Design review of a minibinder against a YwqK family antitoxin

The binder covered a surface of strands and adjoining loops, where aromatic side chains lay among charged ones, on the toxin-antitoxin system YwqK family antitoxin from a Marinimicrobia bacterium. Structures and binding changes alike came from computed assessments of each interface, not from measurement.

Target sequence: MVRYISLLLFVGLAWGQNEYNIKHIVDQDSGYMKKFSDEIVNGNIYQMTDDMKIPLGKMKNGKKDGLWTEWYPNKRKLEETYRRGMLDGSVSLYYKTGQKEWRHTYNNGQFEGLCTYWYENGEKMREGNFMCGDSTGKWIWWDKNGRVEKEKKYKNRKNAIWANYNEYVLIETVTEP

Starting 63-residue minibinder: MKKETLKILRKFIKTPEYKKLKEEFGSPPAPPVMNALKKKYGLPKNQENLSVVKKFLYGGEEQ

Modelled complex:
Amino acid sequence: MVRYISLLLFVGLAWGQNEYNIKHIVDQDSGYMKKFSDEIVNGNIYQMTDDMKIPLGKMKNGKKDGLWTEWYPNKRKLEETYRRGMLDGSVSLYYKTGQKEWRHTYNNGQFEGLCTYWYENGEKMREGNFMCGDSTGKWIWWDKNGRVEKEKKYKNRKNAIWANYNEYVLIETVTEP
Amino acid sequence: MKKETLKILRKFIKTPEYKKLKEEFGSPPAPPVMNALKKKYGLPKNQENLSVVKKFLYGGEEQ
């Protein structure tokens, strides 16, 4: 009795929770599909490392959805938030120590919103906003002791050092007490 | 495709454009760099290509 009840509850909780090895799926025009198959990927994606399953993220209707995690050889970690296969929400990189290195915001695949950068010691390095891929508003830089080092106000793209791309708008600012 | 992408990335990180981005925004300057790559070189073009770009920029291979 208890055994069957636990099995039924487990099965019910696991429905819609397929698992796929990242090496067995392929990105096609309609989304990710299982290799050599017409099966659209729906469920959890993992990577095999030293015979261990390392969870990467989830897919819904062949599209990345929710939190996705990627590790690099230098032991940095990347966390990305997806919705319907597009970056939407936070994207964060972590130092090998586990301290957050930067956090960026995406809206429907576009780099937009609050961006924060940290030193390895956990103090903020800089913070500001992007809009439509351009820096906007007040940006603050700090030194490794948490003291304000510089402030800039971004407003006009044509004042940016990189005049041939629209992602930067720089205006002159002053440090304020 | 991987080899060509790496060739472009190695060339790009030596440009004045990249160096100025790094000075202004520190390391790693991923979003501004990603926008510049897309605008000038059309990168990334697909998920495999994007994975190579991320590994290069975030994995510490830009040095």

Initially, binder helix 2 reached target Arg126 and Trp141, helix 3 lay against target His104 and Phe111, and helix 4 set Tyr58 among target Tyr72, Leu78, Leu93 and Trp102. Each variant was compared with its parent, the best design at that point.

Glu24Lys in helix 2, with Gly26Met in the following loop, was predicted to improve binding and became the parent. The binder shifted, and position 24 traded hydrogen bonds to target Trp141 and Tyr154 for a salt bridge to Asp134, packing against Phe130 and a hydrogen bond to Tyr168. Where glycine had only grazed target Arg126, methionine lay against Tyr117, Met125 and Arg126. Binder Phe25 also gained packing against target Phe111 and Phe130. Both charge pairing and added nonpolar contact plausibly helped.

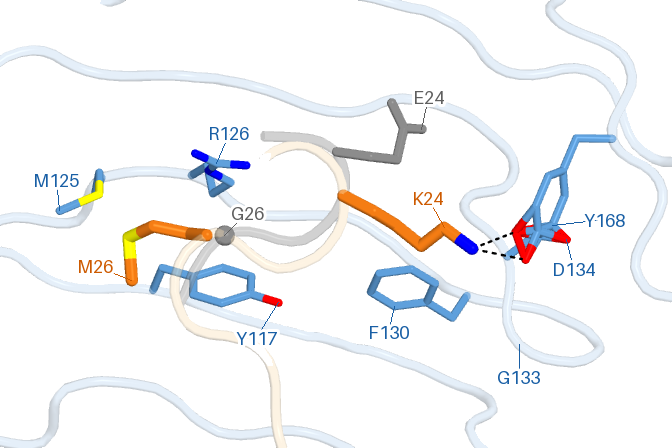
Glu24Lys and Gly26Met near target Tyr117, Met125 and Asp134, with the old binder overlaid on the new pose, old side chains gray, new ones orange and target residues blue. Dashes in these pictures mark polar contacts in a single prediction; only those that persist from model to model count as bonds in the text.

Lys24Val with Gly59Tyr, in helix 4, was a far poorer predicted binder. No reliable placement emerged, leaving only the parent's contacts as evidence. Valine could not keep the salt bridge to target Asp134, and tyrosine may have crowded the spot where the Gly59 backbone bonded to target Asn74.

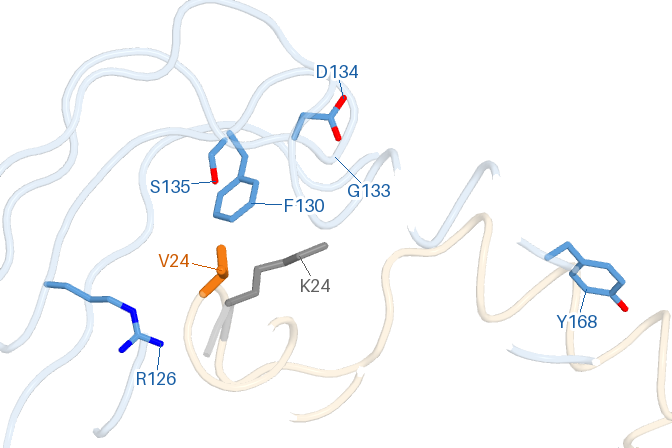
Lys24Val, shown with target Phe130, Asp134 and Tyr168.

Combining Lys24Gln and Tyr58Met was predicted to diminish binding sharply, and the bound arrangement was uncertain. Glutamine lacked the charge that had paired with target Asp134, while methionine lacked the ring that had nestled among target Tyr72, Leu78, Leu93 and Trp102. Either loss could have been responsible.

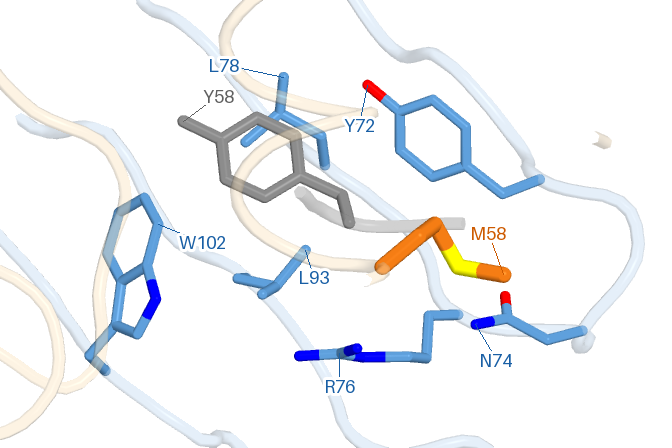
Tyr58Met overlaid on the parent's pose, among target Tyr72, Leu78, Leu93 and Trp102.

The loop replacement Ser27Arg, with Lys55Glu in helix 4, was predicted to be severely damaging. In the parent, Ser27 had lightly touched target Glu101 and Trp102, and Lys55 had brushed target Tyr72. Arginine might have been too bulky, or glutamate repelled by acidic target residues near helix 4, but there was no dependable structure to check against.

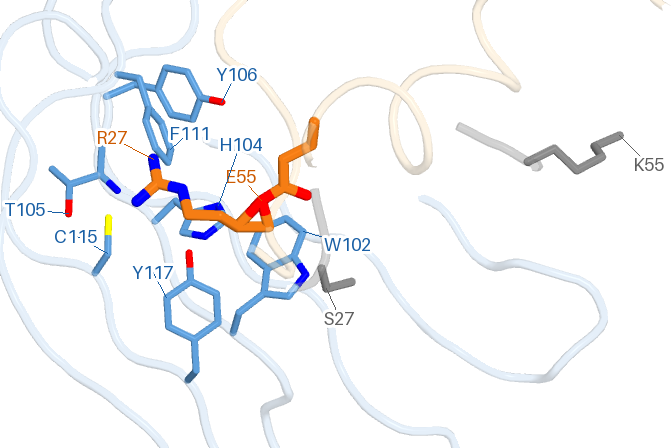
Ser27Arg and Lys55Glu overlaid on the parent's pose, with target Trp102, His104 and Phe111.

Ser27Thr, Pro31Thr and Glu61Leu together were predicted to boost binding, and all were kept. Unlike serine, Thr27 engaged closely, hydrogen bonding to target Arg76 and Glu101, packing against Leu93 and making backbone bonds with Glu101 and Trp102. In helix 3, Thr31 turned proline's glancing contact with target Tyr106 into packing and a hydrogen bond. Threonine's hydroxyl and methyl groups seemed suited to both partly polar sites. Position 61, in the binder's tail, made no lasting contact before or after.

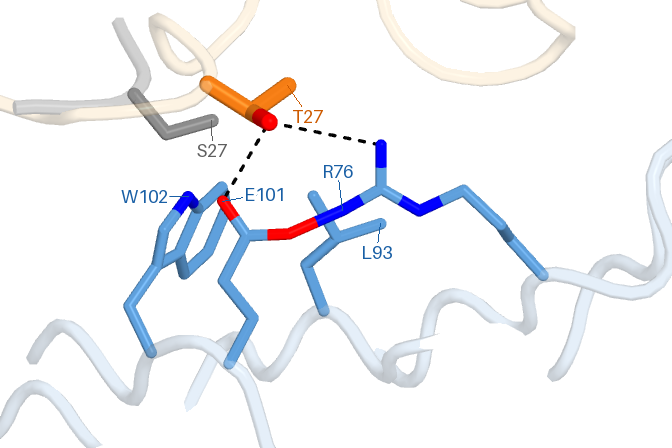
Ser27Thr beside target Arg76, Leu93, Glu101 and Trp102.

With Phe25Trp in helix 2 and Gln47Asn in helix 4, the design was predicted to bind more weakly. Tryptophan kept phenylalanine's packing against target Phe111 and Phe130, and asparagine added hydrogen bonds to target Asp27 and Tyr32. However, binder Lys24 lost its backbone bond to target Arg126, and binder Thr27 its bond to target Arg76. The larger ring may have displaced its neighbors.

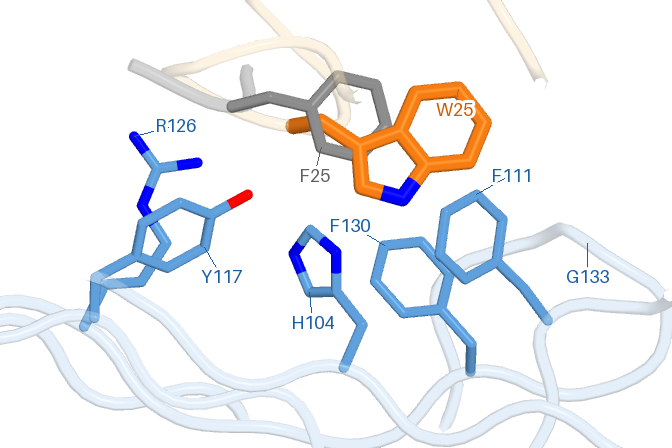
Phe25Trp with target Phe111, Tyr117 and Phe130.

The loop replacements Thr27Met and Gly60Asn were predicted to impair binding. Methionine leaned on target Trp102 but gave up threonine's hydrogen bonds and its packing against target Leu93. Asn60 only skimmed target Asn74 and Arg76, making the lost polar network the likelier cause.

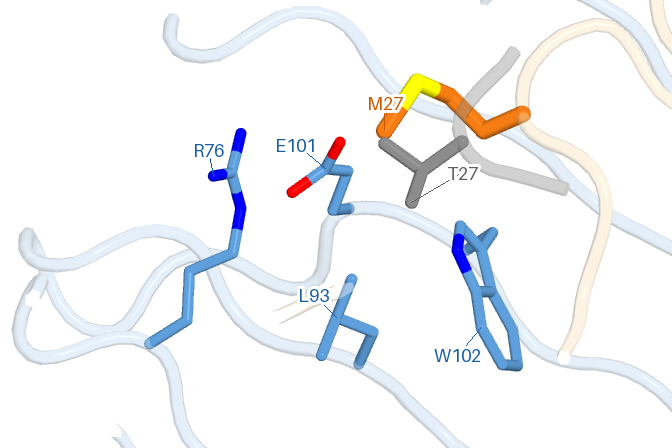
Thr27Met near target Leu93, Glu101 and Trp102.

Pro32Gln, alone in helix 3, was predicted to be advantageous and was carried forward. A faint contact with target Tyr106 gave way to an equally faint one with Phe111, which explained little. Farther away, binder Lys54 gained a salt bridge to target Glu70, so removing the rigid proline may have let the binder settle differently.

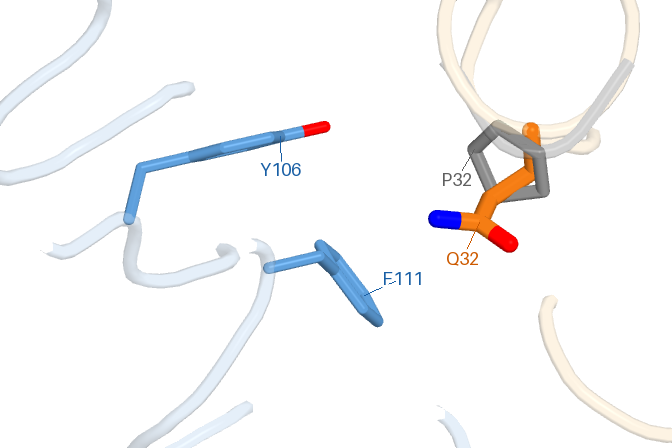
Pro32Gln with target Tyr106 and Phe111.

The variant carrying Thr27Leu, Thr31Pro and Ser51Asp was predicted to bind far more weakly. Leucine, like methionine, rested against target Trp102 without threonine's bonds to Glu101 and Trp102. Restoring proline removed the hydrogen bond to target Tyr106. Position 51 in helix 4 had no stable contact in either form, which pointed to the missing threonines.

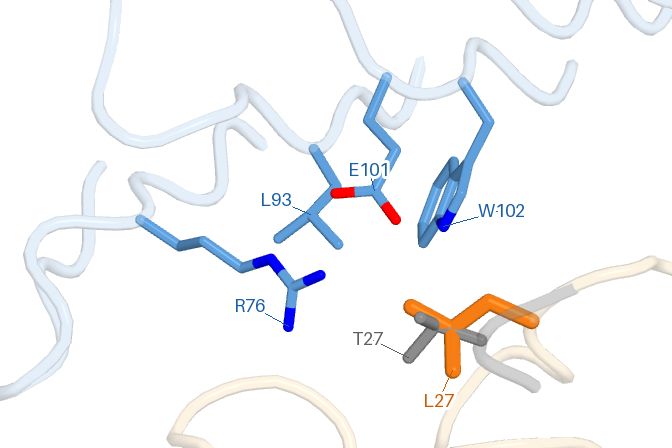
Thr27Leu beside target Leu93, Glu101 and Trp102.

In helix 4, Lys54His with Lys55Tyr was predicted to impair binding greatly. Lys54 had bridged to target Glu70 and Glu80 and lain along Leu78, despite the nearby positive charge of target Lys64. The shorter, mostly neutral histidine scarcely reached that surface. Tyr55 made more contact than lysine had, against target Glu70, Tyr72 and Pro73, but apparently could not offset the lost salt bridges.

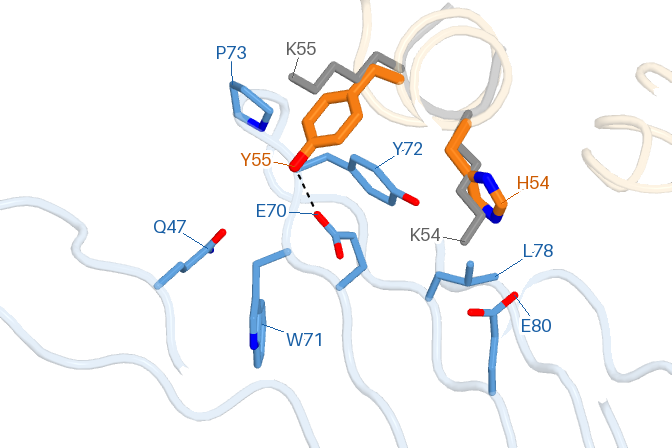
Lys54His and Lys55Tyr with target Glu70, Tyr72, Leu78 and Glu80.

Lys24Arg, Phe25Leu and Tyr58Gln produced a much poorer predicted binder. Arginine kept the salt bridge to target Asp134, and leucine still met target Phe111 and Phe130. Glutamine, however, lost tyrosine's packing against target Leu78 and Leu93. The binder also moved, and its Thr27 came away from target Leu93. Losing the ring at 58 was a plausible cause, though not an isolated one.

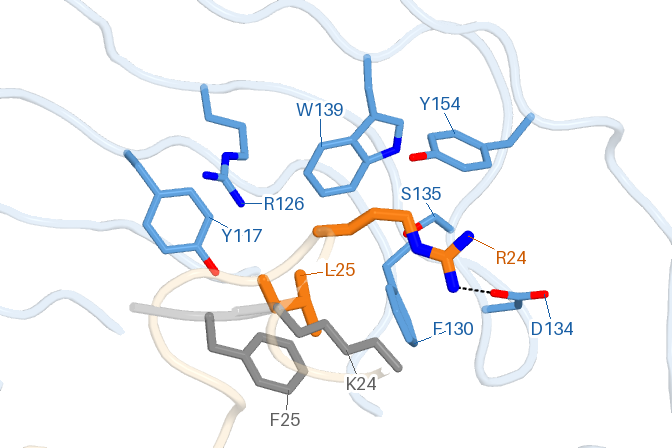
Lys24Arg and Phe25Leu near target Phe130, Asp134 and Trp139.

Pairing Lys54Phe with Tyr58Met was predicted to be highly damaging, and the binder could not be placed with confidence. The pair removed both the charge that had faced target Glu70 and Glu80 and the ring that had met target Tyr72 and Trp102, probably undermining the hold of helix 4.

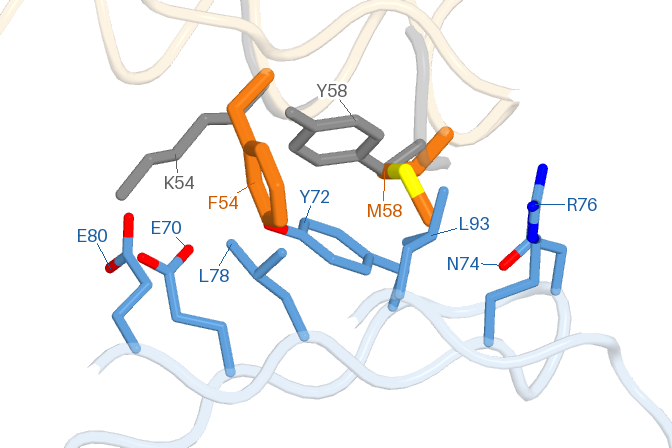
Lys54Phe and Tyr58Met overlaid on the parent's pose, with target Glu70, Tyr72, Leu78 and Glu80.

Glu23Tyr, Pro29Arg and Lys55Arg were jointly predicted to diminish binding. Tyr23 in helix 2 found no steady partner, while Arg55 lay against target Tyr72 and Pro73. In the loop, Pro29 had rested on target Trp102 and His104, whereas arginine met His104 and Phe111. The binder shifted and its Lys24 lost contact with target Arg126, Phe130 and Gly133, perhaps because proline had held the loop in shape.

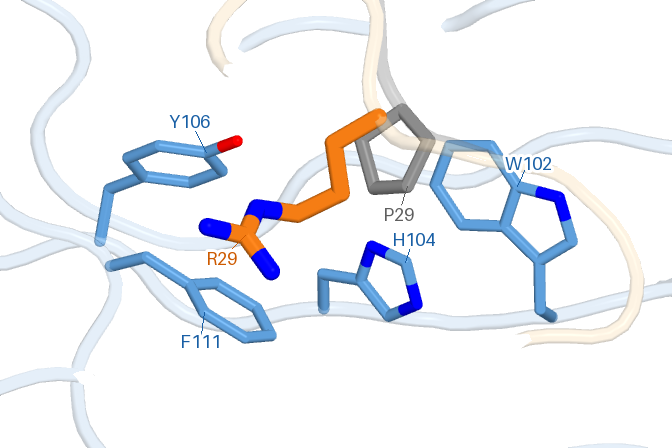
Pro29Arg with target Trp102, His104 and Phe111.

Gln32Trp, with Leu50Tyr and Val53Ile in helix 4, gave a better predicted binder and the next parent. Where glutamine had hardly reached target Phe111, the broad indole ring lay against Phe111 and Gly133. Tyr50 hydrogen bonded to target Glu80 from a previously unengaged position, while position 53 still made no persistent contact. Either new aromatic residue could have supplied the gain.

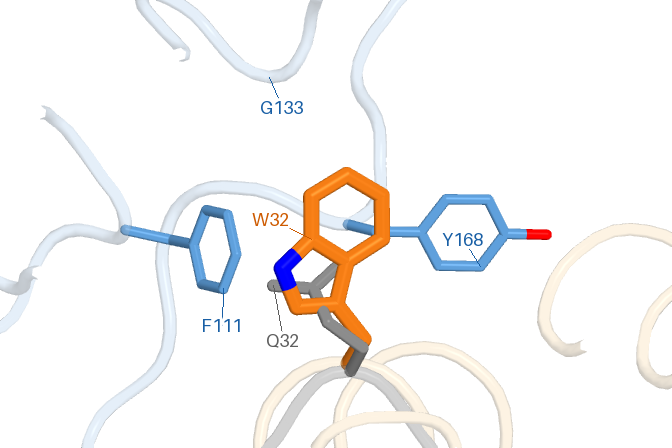
Gln32Trp beside target Phe111, Gly133 and Tyr168.

Glu17Asn, Glu23Ile and Gln63Asn were predicted to be tolerated, with essentially no change, and the parent was retained. Position 17 in helix 2 and position 63 in the tail had no steady partners, and position 23 only brushed target Arg126 in either form. There was presumably little to gain or lose.

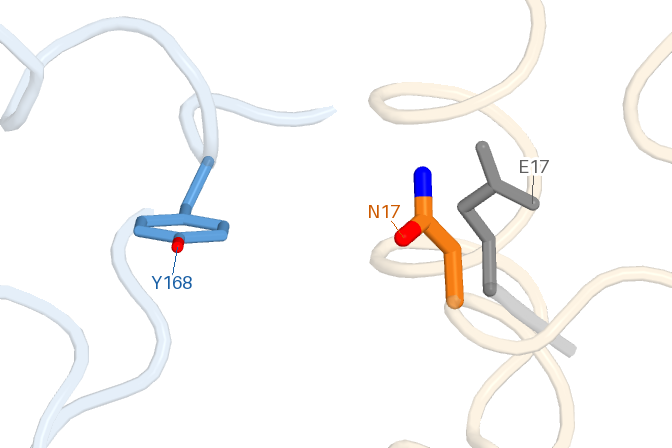
Glu17Asn, shown with target Tyr168.

Together, Pro29Gly, Trp32Tyr and Asn35Gln were predicted to diminish binding substantially. Glycine lost proline's packing against target His104 and Phe111. Tyr32 still met target Phe111 and Gly133, and Gln35 in helix 3 gained contacts with target Glu167 and Tyr168. Yet the binder moved, separating its Met26 from target Tyr117 and its Thr27 from target Leu93. A loop loosened by the loss of proline would fit both this result and the Pro29Arg variant.

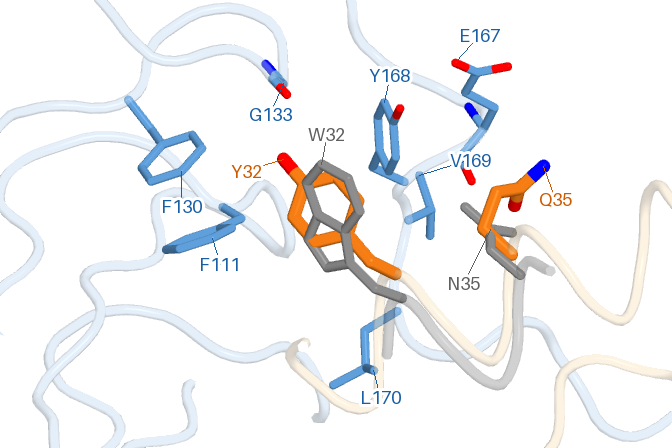
Trp32Tyr and Asn35Gln near target Phe111, Gly133, Glu167 and Tyr168.

The best design overall was the variant that introduced Gln32Trp, Leu50Tyr and Val53Ile. It also carried Glu24Lys, Gly26Met, Ser27Thr, Pro31Thr and Glu61Leu, and was predicted to bind far more tightly than the starting design, with a confidently modelled interface.

Final sequence: MKKETLKILRKFIKTPEYKKLKEKFMTPPATWVMNALKKKYGLPKNQENYSVIKKFLYGGLEQ

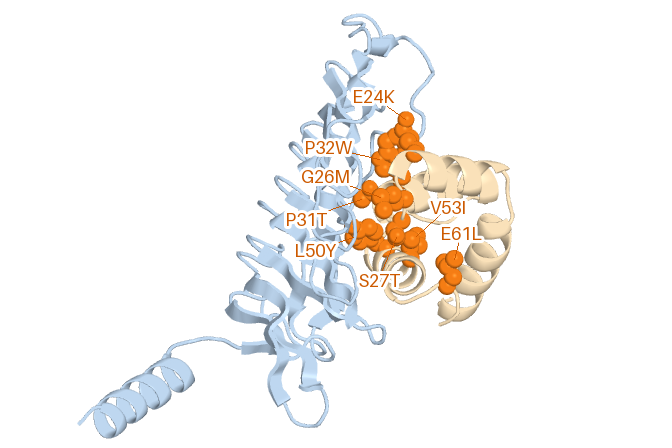
The final complex, with the target pale blue, the binder pale orange and side chains that differ from the start as orange spheres.

The predictions favored a binder that held this target in two regions. The first ran from binder position 24 to 32. It called for a positive side chain at 24 facing target Asp134, phenylalanine at 25 against target Phe111 and Phe130, and methionine at 26 against target Tyr117 and Met125. Small hydrogen-bonding threonines at 27 and 31 suited target Glu101 and Tyr106, while proline at 29 and tryptophan at 32 covered target Phe111. The second region, helix 4, called for lysine at 54 between target Glu70 and Glu80, tyrosine at 58 in the patch around target Tyr72 and Trp102, and possibly a hydrogen-bond donor at 50.

The predictions disfavored variants that put large side chains at 27, removed the positive charge at 24 or 54, or gave up Pro29 or Tyr58. Added contacts elsewhere did not rescue such losses. Because only Pro32Gln was tried alone, these preferences remained inferences from combined replacements.